# Exploring a nanobody interface with a TerB family protein

Our target was a protein of the TerB tellurite resistance family, or possibly one domain of it. Its binding site combined a helical surface, where hydrophobic side chains lay among lysines, with a neighboring loop that offered exposed backbone and acidic residues.

The target sequence: MNDKEKFRIMIQLALVDNQFEETERKFICDLAKQSNISSEELEEIITEELKKKTFEMDLNTDLGFDAKIEILADMVRVMKSDGKVYLSEIKFCEMIAKIFGFKEKSIGMLSKMLKDNGSADWPVLKDKMQKLKS

The starting nanobody: DVQLVESGGGLVQPGGSLRLSCAASESISSFDPMAWYRQGPGEQRELVAVIFGERIANYADSVKGRFTISRDNAKNMVYLLMSNLRPEDTAVYYCNRHGEGPWGQGTQVTVSS

The predicted pose of the binder on its target:
Amino acid sequence: MNDKEKFRIMIQLALVDNQFEETERKFICDLAKQSNISSEELEEIITEELKKKTFEMDLNTDLGFDAKIEILADMVRVMKSDGKVYLSEIKFCEMIAKIFGFKEKSIGMLSKMLKDNGSADWPVLKDKMQKLKS
Amino acid sequence: DVQLVESGGGLVQPGGSLRLSCAASESISSFDPMAWYRQGPGEQRELVAVIFGERIANYADSVKGRFTISRDNAKNMVYLLMSNLRPEDTAVYYCNRHGEGPWGQGTQVTVSS
């Protein structure tokens, strides 16, 4: 999975209930700056996803354990970014976790262990995620 | 509570097509993902496709481009359109709320080589 596709999934998460909040948009933009996705590329992805009526996700199941956890963590941070968490977003994140081979309760655990700034006790978090493989 | 009944399986030749159906006994929330799984002889059950709402789908690499999952929430139905079938697609196919039991009886798909 390349960086463009990772951000496509996060945009799909933000759009899952047709509410793309300004705070979620800003959070995704800030994440993109850390991952070398240009603002032009990100705007292009957003424009594409806003036009679509149906989506096909391109999840790479060959991703390593750490990469899967990083994606799930970023998704949870997007979900929580505006202080409102919707059932649709929770269910979407749980679906992705199960595709990656984790139990769906891994989303609740990630939500509890990730601080608002994205920091965590990563060794402990990864150990817990290893135990939540399905 | 919700009962899921799979149908539409059968015997087909390689390259053939089948459409599987899954009837739900009652309405399922559009926020509950629905999925098709399959289990071949002596194998573990594997995810084939998942759909979130009616619009967002993901597929196992082995079926991408050949299978299409769809969902009609008004009819309480989930479908799997399978095309260009291969012998390795032979399995019992199950519909489920994204791997959350209980599992139905499934529907047998046999692709003869």

Residues were numbered sequentially along each chain, without an antibody numbering scheme. All structures and binding outcomes were computed, and none was measured in the lab.

At the start, the binder's Pro33, Val50, Phe52 and His98 gathered around target Met95, while its second recognition loop, CDR2, ran alongside target Phe55 and Met57. Each variant was built from and compared with the best design so far, the current lead.

## Phe31Met + Arg55Asn

For the Phe31Met + Arg55Asn variant, predicted affinity fell sharply relative to the starting design. Binder Phe31 had rested against target Ser88 and Lys91, and binder Arg55 had shared a backbone hydrogen bond with target Phe55. The variant could not be placed reliably, so its own contacts were unknown.

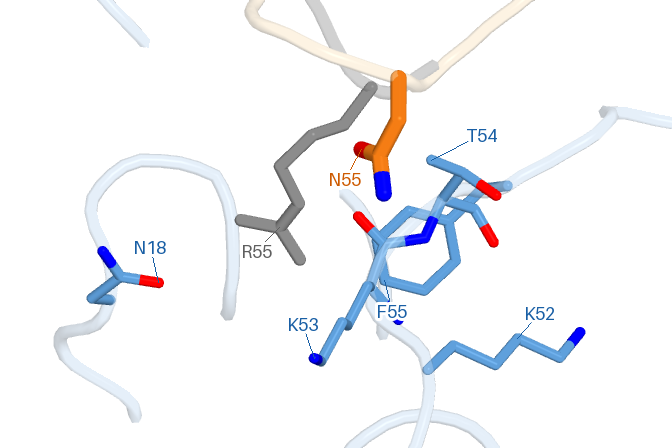
Arg55Asn is overlaid on the earlier pose near target Lys53 and Phe55, with the old side chain gray, the new one orange and target residues blue. The close-ups each come from a single predicted structure, whose polar contacts are dashed; only those that persist from model to model count as bonds in the text.

## Phe52Tyr + Ile56Tyr + Asn58Asp

When Phe52Tyr + Ile56Tyr + Asn58Asp was introduced, the modelled complex was far weaker, with no dependable geometry. The original residues had touched a largely hydrophobic target surface including Val16, Phe92 and Ile99, which may have been a poor home for two hydroxyls and a charge.

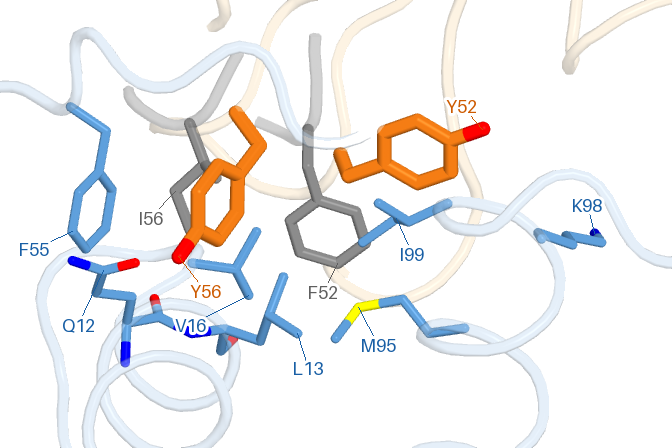
Phe52Tyr + Ile56Tyr is shown with target Val16, Phe55 and Met95.

## Val50Tyr + Arg55Gly + Ala57Pro

So here was the deal with Val50Tyr + Arg55Gly + Ala57Pro: it was predicted to bind far worse. Binder Val50 had touched target Met95, and binder Ala57 had paired with the target loop's backbone. Proline lacks an amide hydrogen and might have disrupted that pairing, though no trustworthy structure emerged.

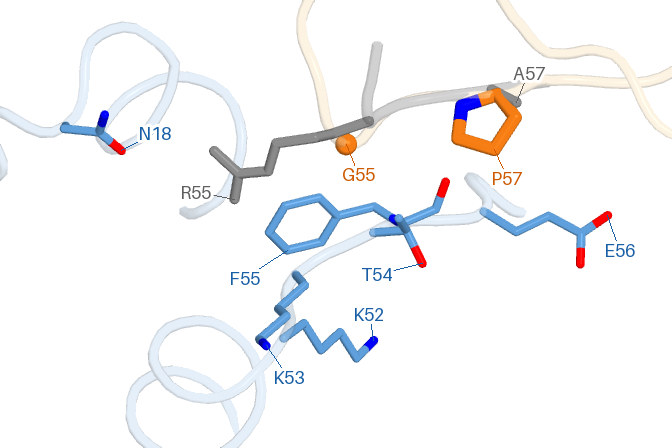
Arg55Gly + Ala57Pro is overlaid on the earlier pose beside target Phe55 and Glu56.

## Arg55Phe + Asn58Lys

Introducing Arg55Phe + Asn58Lys greatly lowered predicted affinity. Binder Arg55 had lain against target Lys53 and Phe55, and binder Asn58 against target Met57, Leu59 and Ile99. Lysine may have suited that oily patch poorly, but the new arrangement was uncertain.

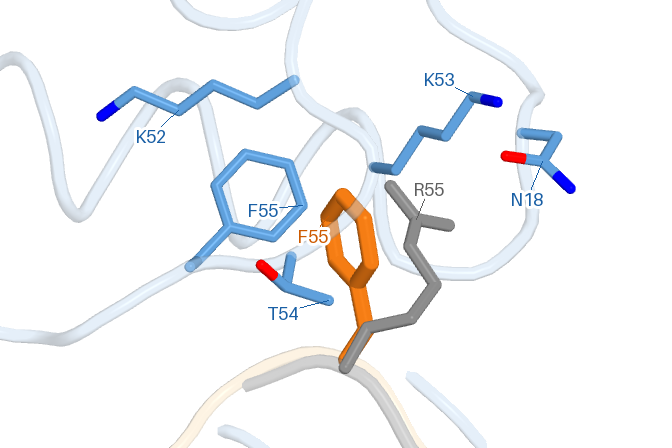
Arg55Phe is overlaid on the earlier pose near target Asn18 and Lys53.

## Phe31Gln + Phe52Met + His98Tyr

For Phe31Gln + Phe52Met + His98Tyr, computed affinity fell steeply, and no clear binding mode remained. All three original rings had met the target's helical face, with binder His98 also making a backbone hydrogen bond to target Lys98. No single mutation could be blamed.

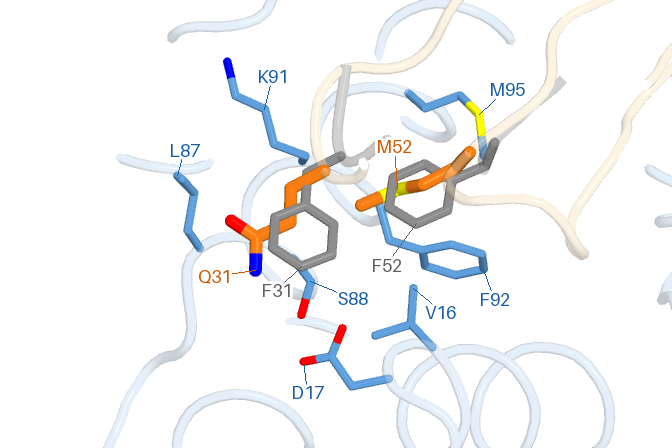
Phe31Gln + Phe52Met appears with target Ser88, Lys91 and Phe92.

## Phe52Leu + Ala57Asp + Asn58Asp

With Phe52Leu + Ala57Asp + Asn58Asp, the predicted complex was much weaker and its structure unresolved. The binder gave up a ring against target Phe92 and Met95 and gained adjacent negative charges, plausibly unwelcome beside the target's acidic loop.

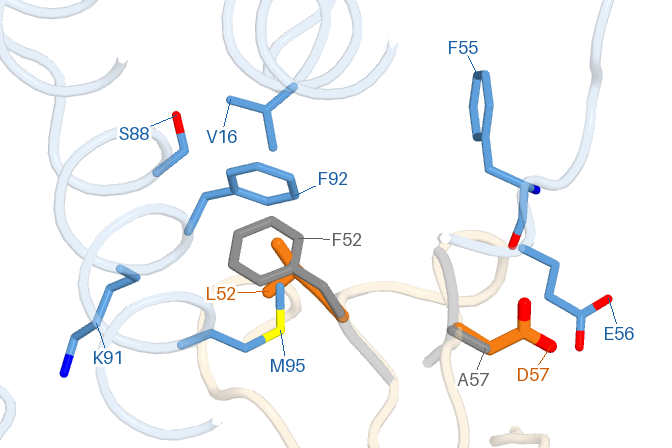
Phe52Leu + Ala57Asp is overlaid on the earlier pose near target Glu56 and Phe92.

## Arg55Ile + Asn58Phe + Tyr59Arg

The Arg55Ile + Asn58Phe + Tyr59Arg variant was predicted to bind better, and it replaced the starting design as the current lead. Binder Phe58 lay against target Thr61 and Ile99, and binder Arg59 formed a salt bridge with target Glu56, which tyrosine had merely touched.

Binder Ile55 leaned on target Phe55 and Met57, while backbone pairing with them passed to binder Ile56, which left target Phe92. The added hydrophobic surface and charge pairing probably helped, although neither was tested alone.

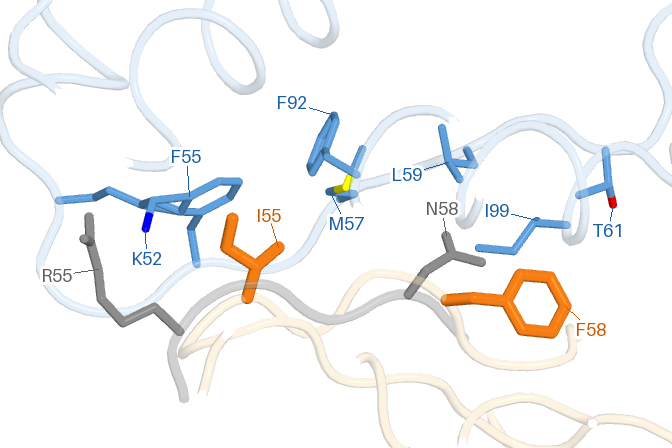
Arg55Ile + Asn58Phe is shown with target Phe55, Thr61 and Ile99.

## Pro33Ala + Arg59Gln

Introducing Pro33Ala + Arg59Gln into the new lead sharply lowered expected affinity and left no reliable pose. Binder Pro33 had contacted target Met95, and alanine offered less surface and rigidity. Neutral glutamine could not preserve the salt bridge to target Glu56.

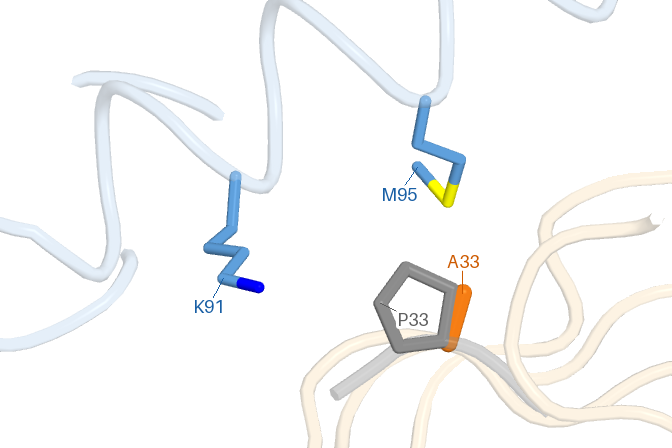
Pro33Ala is overlaid on the earlier pose beside target Lys91 and Met95.

## Phe31Tyr + Glu54Lys + Ile56Met

For Phe31Tyr + Glu54Lys + Ile56Met, predicted affinity stayed about level, so the current lead was retained. Binder Tyr31 added a hydrogen bond to target Asp17, position 54 only grazed the target before and after, and Met56 preserved the backbone pairing. An extra hydrogen bond thus did not guarantee a gain.

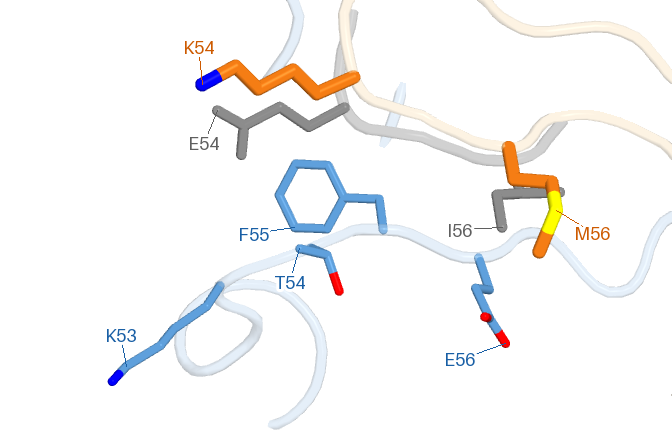
Glu54Lys + Ile56Met appears with target Thr54, Phe55 and Glu56.

## Pro33Ile + Ile56Val

When Pro33Ile + Ile56Val was introduced, the modelled complex was far weaker and could not be positioned with confidence. Valine could in principle have kept isoleucine's backbone bonds, so suspicion fell, without proof, on replacing the proline beside target Met95.

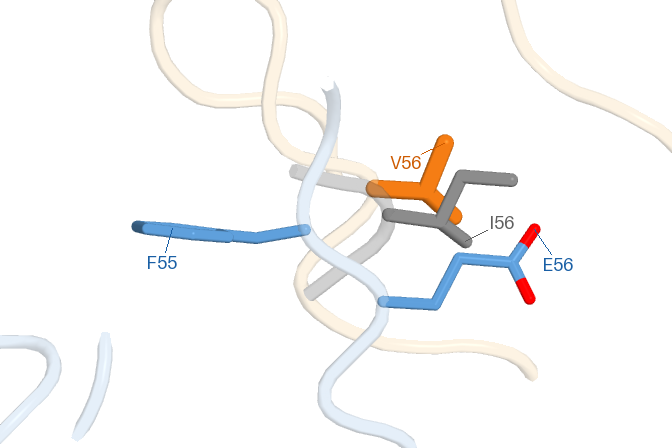
Ile56Val is shown with target Phe55 and Glu56.

## Phe31Asp + Ile56Leu

Here was the story with Phe31Asp + Ile56Leu: predicted binding was far worse. Binder Asp31 still touched target Ser88, but binder Leu56 traded backbone bonds for contacts with target Gln12, Phe55, Met57 and Phe92. The nanobody shifted, and its Phe52 lost target Val16 and Lys91, which may have contributed.

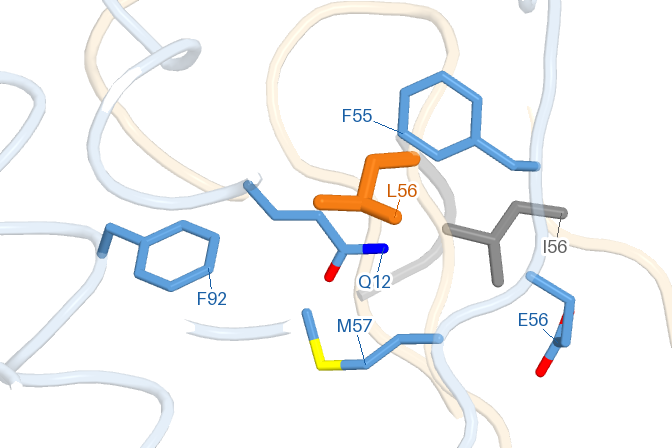
Ile56Leu appears near target Gln12 and Phe92, with the old binder overlaid on the new pose.

## Asp32Tyr + Val50Glu

Introducing Asp32Tyr + Val50Glu greatly reduced computed affinity, leaving the pose undetermined. Tyrosine removed the charge that had paired with target Lys91, and glutamate put a charge where valine had met target Met95. Either could have been costly.

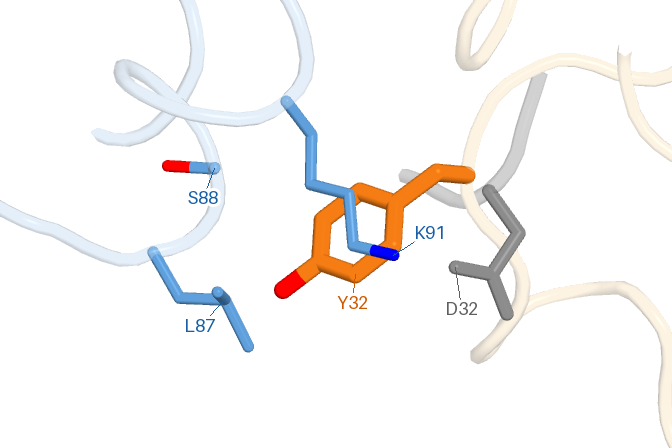
Asp32Tyr is overlaid on the earlier pose near target Ser88 and Lys91.

## Phe31Tyr + Ala57Pro

For Phe31Tyr + Ala57Pro, predicted affinity fell a long way. The binder moved: its residue 57 went from target Met95 to Tyr86, its Tyr31 found no stable partner, and salt bridges to target Lys91 and Asp58 disappeared. Since Phe31Tyr had been tolerated in another combination, proline was the likelier cause.

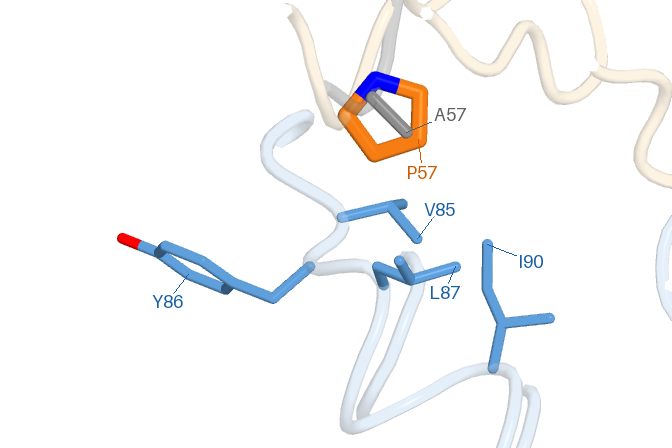
Ala57Pro appears near target Tyr86, with the old binder overlaid on the new pose.

## Phe52Pro + Arg59Lys + His98Gln

With Phe52Pro + Arg59Lys + His98Gln, the computed complex was much weaker and had no convincing arrangement. Lysine retained the charge that had paired with target Glu56, so losing the two aromatic rings around target Met95 seemed the more probable explanation.

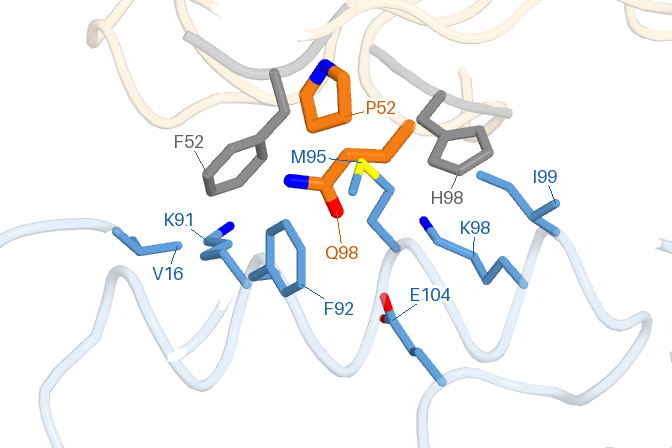
Phe52Pro + His98Gln is overlaid on the earlier pose beside target Phe92, Met95 and Lys98.

## Phe58Met + Arg59Asn

As for Phe58Met + Arg59Asn, it was predicted to bind far worse. It removed both the ring against target Thr61 and Ile99 and the charge facing target Glu56. The new contacts were unclear, but the result suggested that at least one of those features mattered.

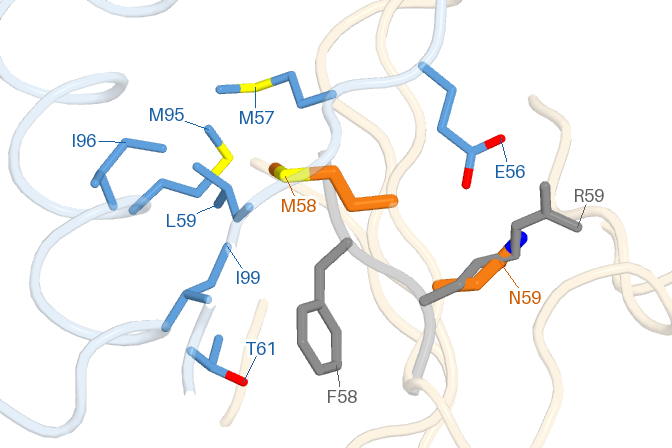
Phe58Met + Arg59Asn is overlaid on the earlier pose near target Glu56, Thr61 and Ile99.

## Phe31Ser + Phe52Leu + Ile56Leu

Introducing Phe31Ser + Phe52Leu + Ile56Leu lowered predicted affinity. Binder Ser31 touched target Leu87 instead of Ser88, and binder Leu56 exchanged backbone bonds for hydrophobic contacts as its neighbors took over the pairing. Binder Leu52 kept target Lys91, Phe92 and Met95 but lost Val16, perhaps through its shorter reach.

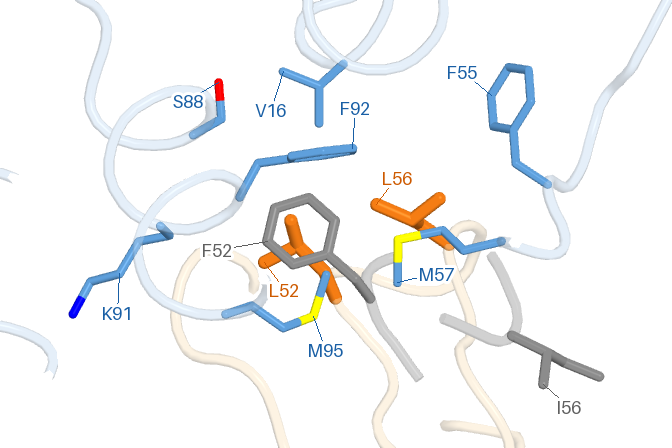
Phe52Leu + Ile56Leu is shown with target Val16, Phe92 and Met95.

## Val50Pro + Ile55Met + Ala57Leu

For Val50Pro + Ile55Met + Ala57Leu, expected affinity dropped steeply. Binder Val50 and Ala57 had both touched target Met95, and binder Ile55 the target loop. Backbone strain from proline or crowding by leucine was possible, but no reliable structure settled the question.

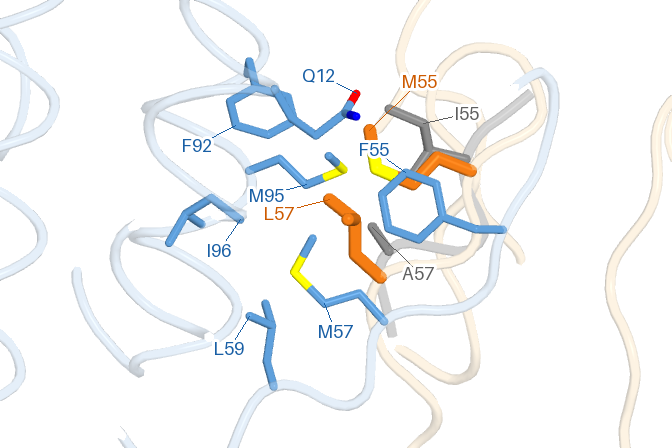
Ile55Met + Ala57Leu appears with target Phe55, Met57 and Met95.

## Ile55Arg + Ile56His

When Ile55Arg + Ile56His was introduced, the predicted complex was far tighter, and this variant became the current lead. The binder's restored Arg55 hydrogen-bonded to target Asn18 and the backbone of Lys53, and regained backbone pairing with target Phe55.

Binder His56 gave up isoleucine's backbone pairing, settled against target Val16, Phe55, Met57 and Phe92, and hydrogen-bonded to the backbone of target Gln12. Leucine had reached much the same patch in losing variants, so histidine's combination of a flat ring and a polar nitrogen may have mattered. Its effect could not be separated from arginine's.

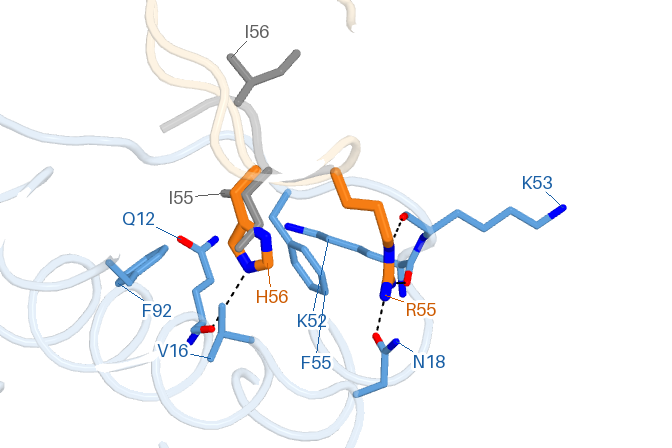
Ile55Arg + Ile56His appears near target Gln12, Asn18 and Phe55, with the old binder overlaid on the new pose.

## Ile56His + Asn58Phe + Tyr59Arg

The best design overall carried Ile56His + Asn58Phe + Tyr59Arg, with position 55 back at its original arginine, and was predicted to bind far better than the start.

Its sequence: DVQLVESGGGLVQPGGSLRLSCAASESISSFDPMAWYRQGPGEQRELVAVIFGERHAFRADSVKGRFTISRDNAKNMVYLLMSNLRPEDTAVYYCNRHGEGPWGQGTQVTVSS

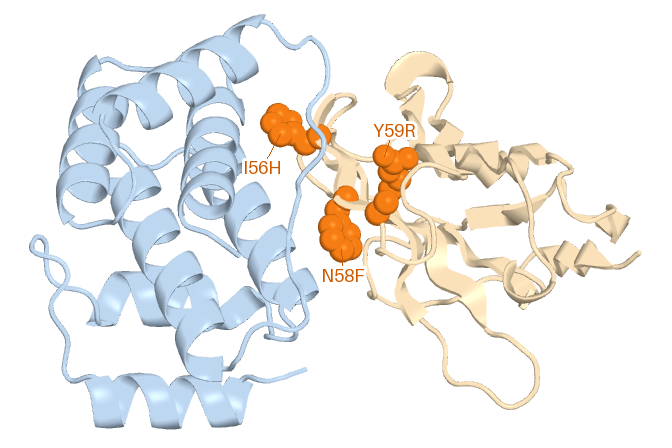
The final complex shows the target in pale blue and the binder in pale orange, with Ile56His + Asn58Phe + Tyr59Arg as orange spheres.

So what did this target want from a binder? The predictions favored a CDR2 that paired with the target loop's backbone, through binder Arg55 and a small Ala57, while covering the hydrophobic surface nearby. They favored phenylalanine at binder position 52 against target Val16, Phe92 and Met95, another at 58 against target Leu59 and Ile99, and a compact, hydrogen-bonding ring at 56. Binder Pro33, Val50 and His98 completed the cover around target Met95, while binder position 31 accepted phenylalanine or, in one combination, tyrosine.

Around that core, the predictions favored complementary charges: binder Asp32, Arg59, Lys64 and Glu100 faced target Lys91, Glu56, Asp58 and Lys98, respectively. They disfavored variants that put proline at binder positions 50, 52 or 57, placed charges against the hydrophobic surface, removed salt bridges, or replaced binder Pro33 or Phe52. Because mutations always came in groups, each of these preferences remained an inference from combinations.